Side-chain replacements in a nanobody against Aeromonas YfhG lipoprotein

The target, YfhG lipoprotein from Aeromonas: MLCTSLLLGGCSLLGGVNTEPTPAMLAARQSDSLQALLLRMQYGNWLLGSRPQQRDQERQRLRGQSDLDNRLNLAMVNSHPDEPVARRKAALDTIEDLLPEASLDEQAYLRSWLSLSHAQLEASPATAEVRRLQARIRDLEAKIAKLTVIDDQINQRSQSGPSQPGT

The starting nanobody, numbered sequentially along its chain: QVQLVESGGGLVQPGGSLRLSCAASGFTLDRYIMTWVRQAPGKGPEWIATILFGDSKKYADSTKGRFTISRDNAKNTLYLQMTSLKPEDTALYYCARAILLSSDLLLLLYRGPGTQVTVSS

Predicted complex (target, then binder):
């Protein structure tokens, strides 16, 4: 049963014993830009769910590598929101420097990564303030709800006090 | 040139174990999503297991708990450790370099010729 994972990739698989590549498989092989984009997106998705030990292991694997893909991978790892601020800032600068070397499709994804990462980095002190304000809002909402109950009790007593059913 | 070559198949009794290997050349295996697929005669391909970035692993329900995917980056080799084998596991097993198009969809760009696993008493 293939209910949890449906293999629609590689039409040689969909056709069973067919060994001829499909137009989609040939197009994917010929589109380095599309392959780079899909791998970059999948890397980013893994990275966002990664634990610190996994990022340390990835940094070690990437150590000393000089090709574009590995330099982008390392910079993305170092830009993760749980990384130290100085590391994140340097990593974002590195991604911006490398951006023109990436394929056009990959650049679109990396610009989104940069935009989100800069917003998160710049919001770090403001995030604490937002949390304080949200906590204050919840507290005020709780106080308003308590006052609404008291006000209902006052109105109910003044409008329905002696005539209210004794249930 | 991208090349994948599987080995380690053979005849095994029910309940037995095998370890399949997939030697990769022409690319660095740990930079890509790698997967195992099997195909029994007269049947469509069946996804078995995928290894993703950071050694993250996913398994088909039919083999979960019995099969383990792994890789050795120093040897540029992918493995499938199979245990508690059943006659239903009889198939041609092959590895592939893939792209994940969605949570449930793999595109297999390169694959090997496969290795036969036969589970029979």
């Amino acid at each position: 049963m293939l209910c949890t994972s449906l293999l629609l990739g590689g039409c040689s698989l969909l056709g069973g014993v067919n060994t001829e590549p499909t137009p989609a498989m040939l197009a994917a092989r010929q589109s380095d830009s599309l392959q780079a984009l899909l791998l970059r997106m999948q890397y980013g998705n893994w990275l966002l769910g990664s634990r610190p030990q996994q990022r340390d292991q990835e940094r070690q694997r990437l150590r000393g590598q000089s090709d574009l893909d590995n330099r982008l991978n390392l910079a993305m790892v170092n830009s993760h929101p749980d990384e130290p601020v100085a590391r994140r800032k340097a990593a974002l600068d590195t991604i911006e420097d490398l951006l023109p070397e990436a394929s056009l499709d990959e650049q679109a994804y990396l610009r989104s990564w940069l935009s989100l990462s800069h917003a998160q980095l710049e919001a770090s002190p403001a995030t604490a303030e937002v949390r304080r304000l949200q906590a204050r809002i919840r507290d005020l909402e709780a106080k308003i709800a308590k006052l609404t109950v008291i006000d209902d009790q006052i109105n109910q007593r003044s409008q329905s006090g002696p005539s209210q059913p004794g249930t | 040139q991208v090349q994948l070559v599987e080995s380690g198949g053979g005849l095994v009794q029910p309940g037995g174990s095998l370890r399949l290997s997939c030697a990769a050349s022409g690319f660095t295996l740990d930079r890509y999503i790698m997967t195992w697929v099997r195909q029994a005669p007269g049947k469509g391909p069946e996804w078995i297991a995928t290894i993703l970035f950071g050694d993250s692993k996913k398994y088909a329900d039919s083999t979960k708990g019995r099969f383990t995917i792994s890789r050795d980056n120093a040897k540029n080799t992918l493995y499938l450790q199979m245990t508690s084998l059943k006659p239903e596991d009889t198939a041609l097993y092959y590895c592939a370099r893939a792209i994940l198009l969605s949570s449930d969809l793999l595109l297999l760009l390169y694959r090997g010729p496969g290795t036969q696993v036969t589970v029979s008493s």

All structures and binding outcomes here were computed predictions, not laboratory measurements.

Let's begin with F53M and L106W, which together were predicted to hurt binding. In the starting nanobody, Phe53 of CDR2 lay against the target's Gln42, Tyr43 and Trp46, while Leu106 of CDR3 rested on the target's Leu7. The variant could not be placed reliably on the target, so neither the lost ring at 53 nor the added bulk at 106 could be singled out. The starting design remained the running best.

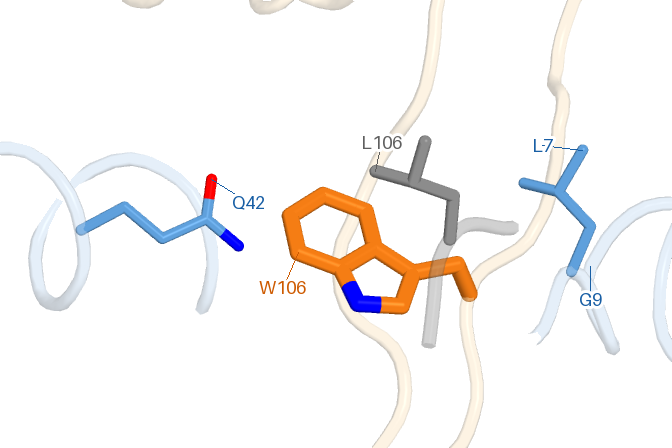
L106W is overlaid on the earlier pose near target Leu7, Gly9 and Gln42, with the old side chain gray, the new one orange and target residues blue. Throughout, dashed lines are the polar contacts of just the one model drawn; the text follows the consensus of the predictions, so the two can differ.

Predicted engagement of the target waned with F53D and L100K. Both replacements exchanged a hydrophobic side chain for a charged one, at the CDR2 contact and at a CDR3 residue whose backbone had hydrogen-bonded to the target's Gln42. Aspartate was probably a poor match for an aromatic surface, but no dependable pose emerged to support that reading. Neither replacement was kept.

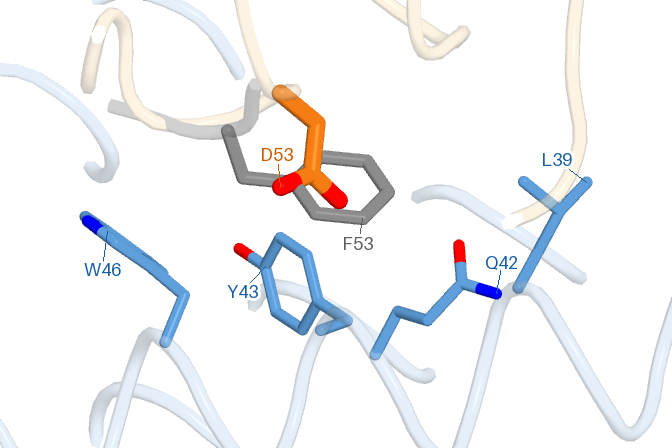
F53D is overlaid on the earlier pose beside target Leu39, Gln42, Tyr43 and Trp46.

In the modelled complex, the variant carrying F53I and L107T bound less favorably than the running best. Isoleucine kept position 53 hydrophobic but lacked a flat ring, and Leu107 of CDR3 had only grazed the target's Ala28. Again the placement was uncertain and the pair was dropped. Removal of Phe53 was the common thread so far, though it had never been tested alone.

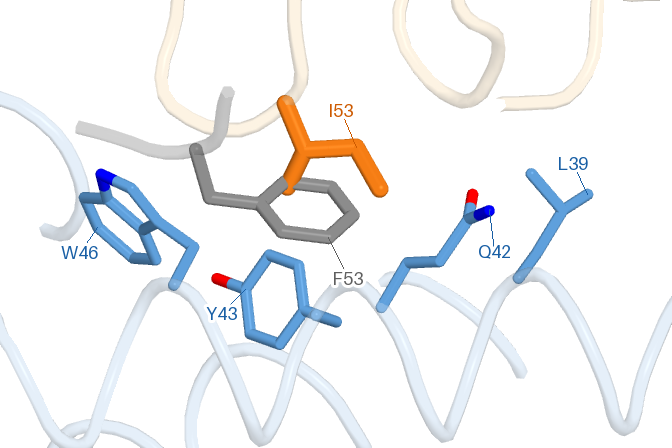
F53I is shown with target Leu39, Gln42, Tyr43 and Trp46.

With F53W engineered in, the nanobody was predicted to be a far tighter partner. Trp53 kept the packing on the target's Gln42, Tyr43 and Trp46 and the backbone hydrogen bond to Trp46, and it also reached Leu39 and Glu58. The larger indole seemed to cover this helical surface more completely. The nanobody also shifted, and its Ser56 gained hydrogen bonds to the target's Trp46 and Gln54. This became the running best.

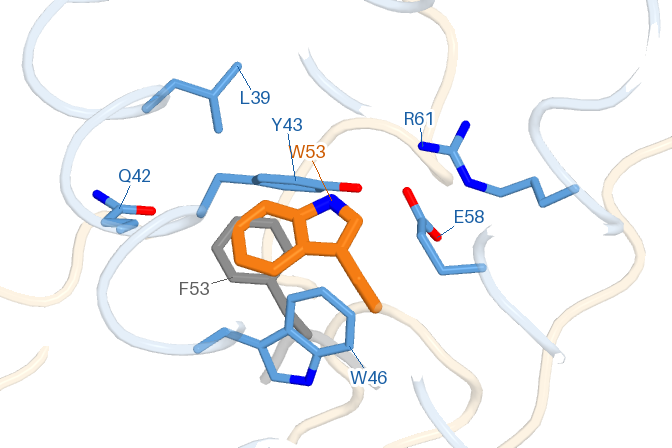
F53W is shown among target Leu39, Gln42, Tyr43, Trp46, Glu58 and Arg61.

For S56T, the computed effect on binding was favorable. Threonine preserved the hydrogen bonds from this CDR2 position to the target's Trp46 and Gln54 and added packing against Trp46, presumably through its extra methyl group. The nanobody's framework Trp47 also came against the target's Leu8. Thr56 was carried forward with Trp53.

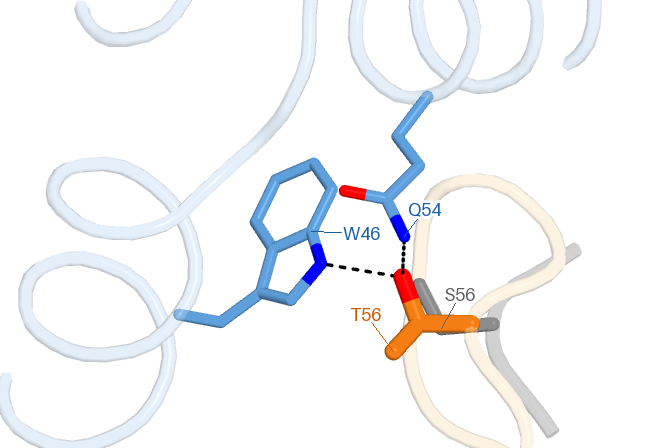
S56T is shown beside target Trp46 and Gln54.

The calculation estimated that L108Y left binding about the same. Leu108 of CDR3 had only brushed the target's Leu14 and Met25, whereas tyrosine settled on Val17 in a shifted pose. That new contact brought no clear advantage, and leucine stayed.

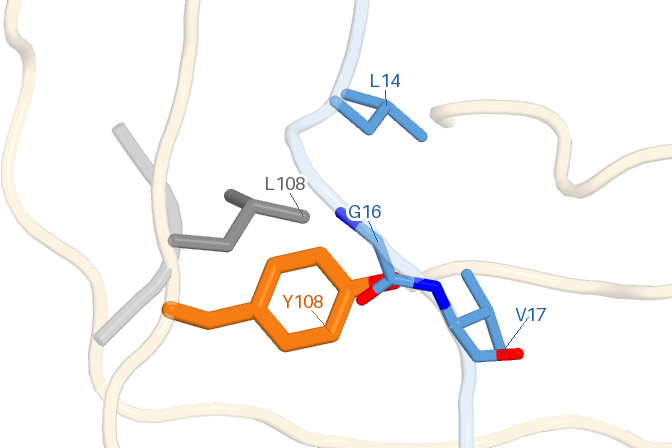
L108Y is shown near target Leu14, Gly16 and Val17.

Consider next D30G with T56Q, which made little predicted difference to binding. Glycine in CDR1 gave up the aspartate's salt bridge and packing with the target's Arg61 but kept the backbone hydrogen bond, and framework Asn73 moved against that arginine. Gln56 still hydrogen-bonded to the target's Trp46, although it lost the packing there and the bond to Gln54. Gains and losses may have cancelled, and the running best was unchanged.

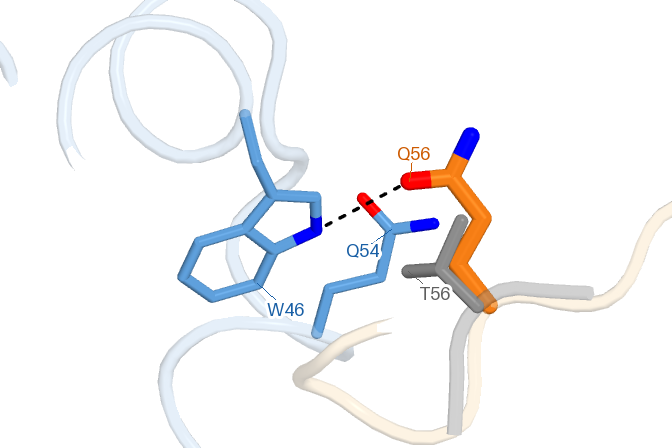
T56Q is shown beside target Trp46 and Gln54.

Modelled engagement fell sharply with the reversion W53F. The smaller ring no longer reached the target's Leu39 or Glu58, and the losses spread. The nanobody's Asp30 lost its backbone hydrogen bond to target Arg61, its Ile33 came off target Gln42, and its Thr56 stopped packing against target Trp46. This suggested that the indole also seated neighbouring residues, and Trp53 was retained.

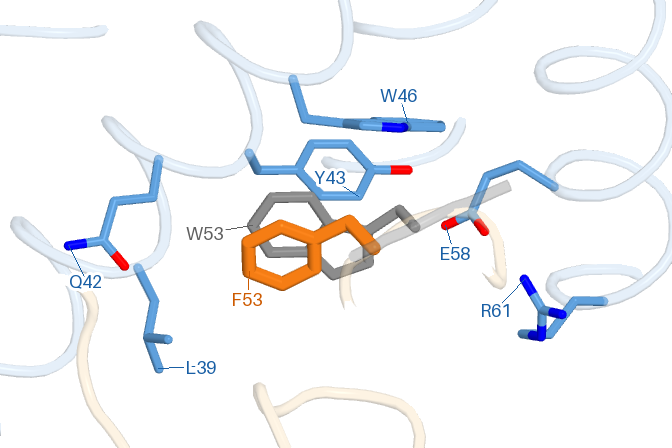
W53F is shown among target Leu39, Gln42, Tyr43, Trp46, Glu58 and Arg61.

In the computed complex, the variant with D30G and L108V bound more favorably than the running best. Gly30 again held the target's Arg61 through its backbone alone, while the nanobody's Asn73 packed on that arginine in an adjusted pose. Val108 made no consistent contact, and the nanobody's Arg97 lost a hydrogen bond to target Gln35. These contacts did not readily explain the gain, and neither replacement could be credited alone. Both were carried forward.

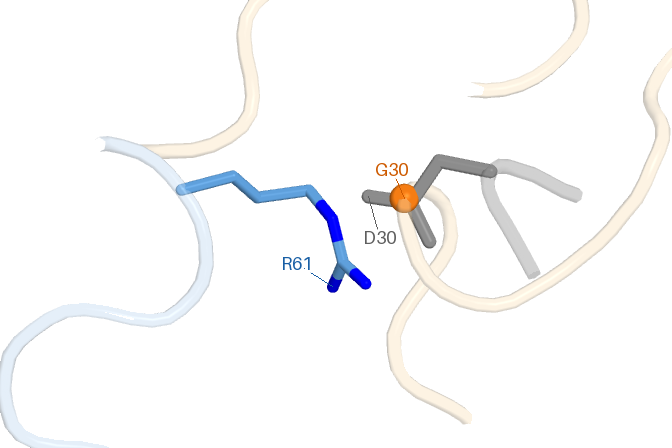
D30G is shown next to target Arg61.

Once W53F and L105S were built in, the nanobody was expected to be a far looser partner. Phe53 did reach the target's Leu39 this time, but it lost Glu58 and the backbone hydrogen bond to Trp46. The pose moved, and the nanobody's Thr56 lost its hold on target Trp46 and Gln54. Position 105 in CDR3 only skimmed the target as either residue. Given the earlier reversion, W53F was the likelier cause, and the pair was discarded.

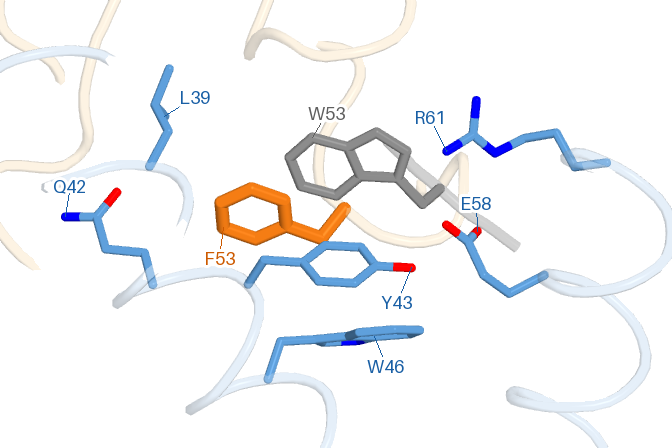
W53F is drawn with target Leu39, Gln42, Tyr43, Trp46, Glu58 and Arg61.

For G54N with L109N, the predicted effect was strongly unfavorable. Gly54 of CDR2 had sat just within reach of the target's Trp46, Gln54, Gln57 and Glu58, and Leu109 of CDR3 had leaned on target Gln35. A side chain at 54 might have crowded the interface, or the polar residue at 109 might have weakened packing, but there was no trustworthy pose to inspect. The running best stood.

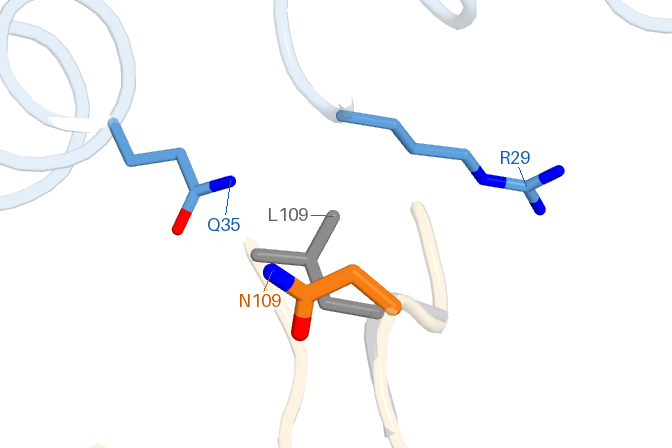
L109N is overlaid on the earlier pose near target Arg29 and Gln35.

By the model's estimate, G30D with L100E hardly changed binding. Asp30 recovered its salt bridge and packing with the target's Arg61 in place of the backbone hydrogen bond, while Glu100 kept only a glancing contact with target Gln42. In the shifted pose, the nanobody's Asn73 and Arg31 lost their packing on target Arg61 and Asp69, respectively. The salt bridge may have offset these losses, or they may have mattered little. Neither replacement was adopted.

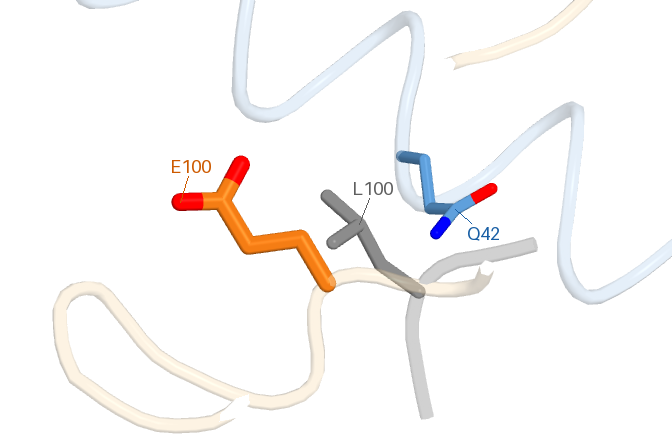
L100E is shown beside target Gln42.

Let's turn to T56A, which was predicted to hurt binding badly. Thr56 had hydrogen-bonded to the target's Trp46 and Gln54, and with alanine the complex could no longer be modelled with confidence. Serine, threonine and glutamine had each offered a hydrogen bond to Trp46, so the missing polar group was a plausible explanation. Threonine stayed.

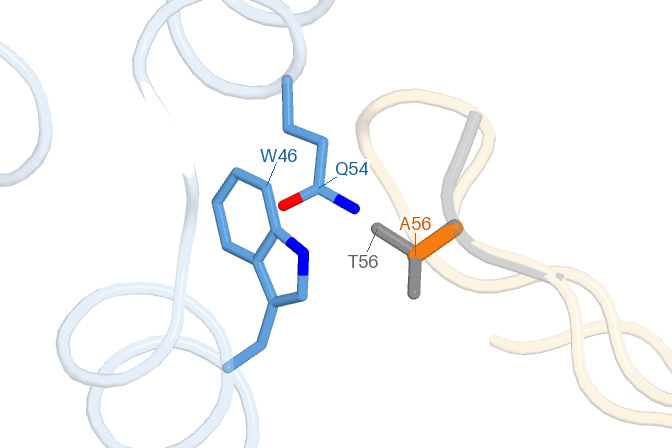
T56A is overlaid on the earlier pose beside target Trp46 and Gln54.

Predicted engagement intensified with I99L and L106V, both in CDR3. Ile99 had packed on the target's Gln35 and Leu38, whereas Leu99 lay against Leu38, Leu39 and Gln42, adjoining the patch covered by the nanobody's Trp53. Leu106 had by now been only grazing target Ser12 and Leu14, but in the new pose Val106 packed on Val17 and formed a main-chain hydrogen bond with the backbone of Asn18. Valine's preference for an extended backbone may have suited that pairing, though the two replacements were not separated. Both entered the running best.

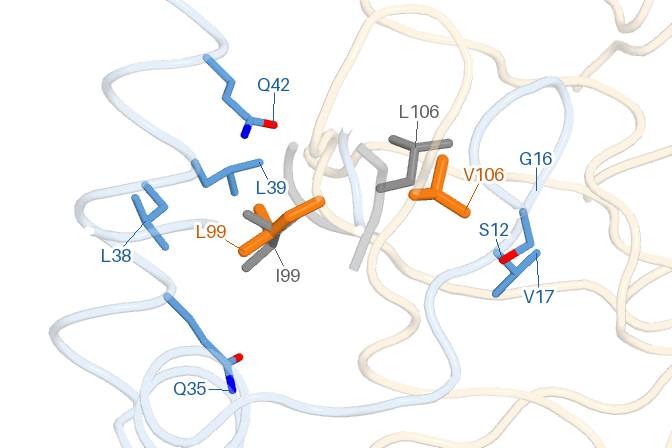
I99L and L106V are shown with target Ser12, Gly16, Val17, Gln35, Leu38, Leu39 and Gln42.

In the modelled complex, the G30L variant bound far less favorably than the running best. Leucine kept the backbone hydrogen bond to the target's Arg61 and added packing on Arg61 and Gln65. However, the nanobody's Ile33, Leu52 and Asn73 came off target Gln42, Trp46 and Arg61, respectively, and its Arg71 approached the like-charged Arg61. A bulky hydrophobic group here seemed to disturb more than it added, despite new hydrogen bonds elsewhere. Gly30 was kept.

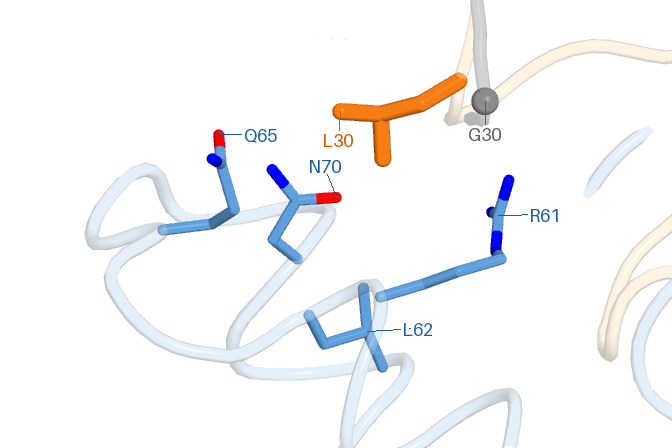
G30L is shown near target Arg61, Leu62, Gln65 and Asn70.

With W53F and V108L introduced, the nanobody was predicted to be a much looser partner. Phe53 again fell short of the target's Glu58, while the nanobody's Ile33 lost target Leu39 and Gln42, and its Leu52 lost target Trp46. Val108 had by this stage acquired a backbone hydrogen bond to target Arg29, which Leu108 did not keep. Both reversions may have contributed, and neither was retained.

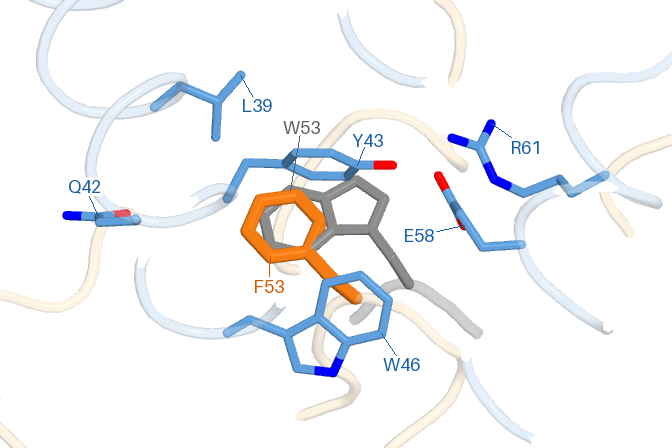
W53F is seen against target Leu39, Gln42, Tyr43, Trp46, Glu58 and Arg61.

The best design overall carried D30G, F53W, S56T, I99L, L106V and L108V. It had a confidently modelled interface and was predicted to bind far better than the starting nanobody.

Its sequence: QVQLVESGGGLVQPGGSLRLSCAASGFTLGRYIMTWVRQAPGKGPEWIATILWGDTKKYADSTKGRFTISRDNAKNTLYLQMTSLKPEDTALYYCARALLLSSDLVLVLYRGPGTQVTVSS

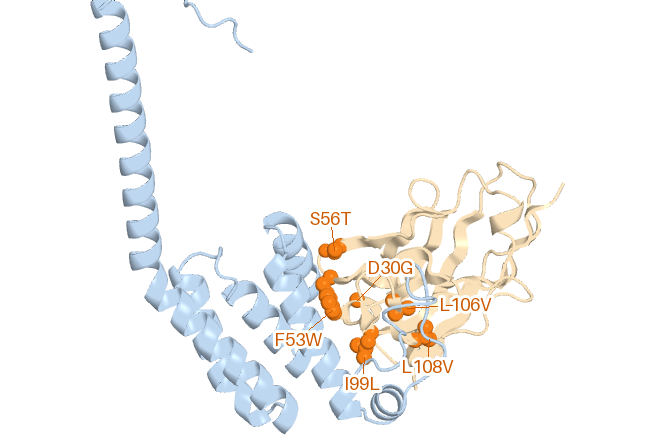
The whole final complex is shown with the target pale blue, the nanobody pale orange and the side chains that differ from the start as orange spheres.

Above all, the predictions favored tryptophan at nanobody position 53, spanning the target's Leu39, Gln42, Tyr43, Trp46 and Glu58, with the nanobody's Ile33 and Leu52 packed alongside. At 56 they favored a hydrogen-bonding side chain, with threonine preferred to serine, to meet target Trp46 and Gln54. On the weaker evidence of paired replacements, they favored leucine at 99 against the target helix, valine at 106 along the target loop at Val17 and Asn18, and glycine at 30 with valine at 108. A salt bridge to target Arg61 appeared dispensable. The clearest things to avoid were shrinking Trp53, even to phenylalanine, removing the polar group at 56 and placing leucine at 30, along with the combination of asparagines at 54 and 109.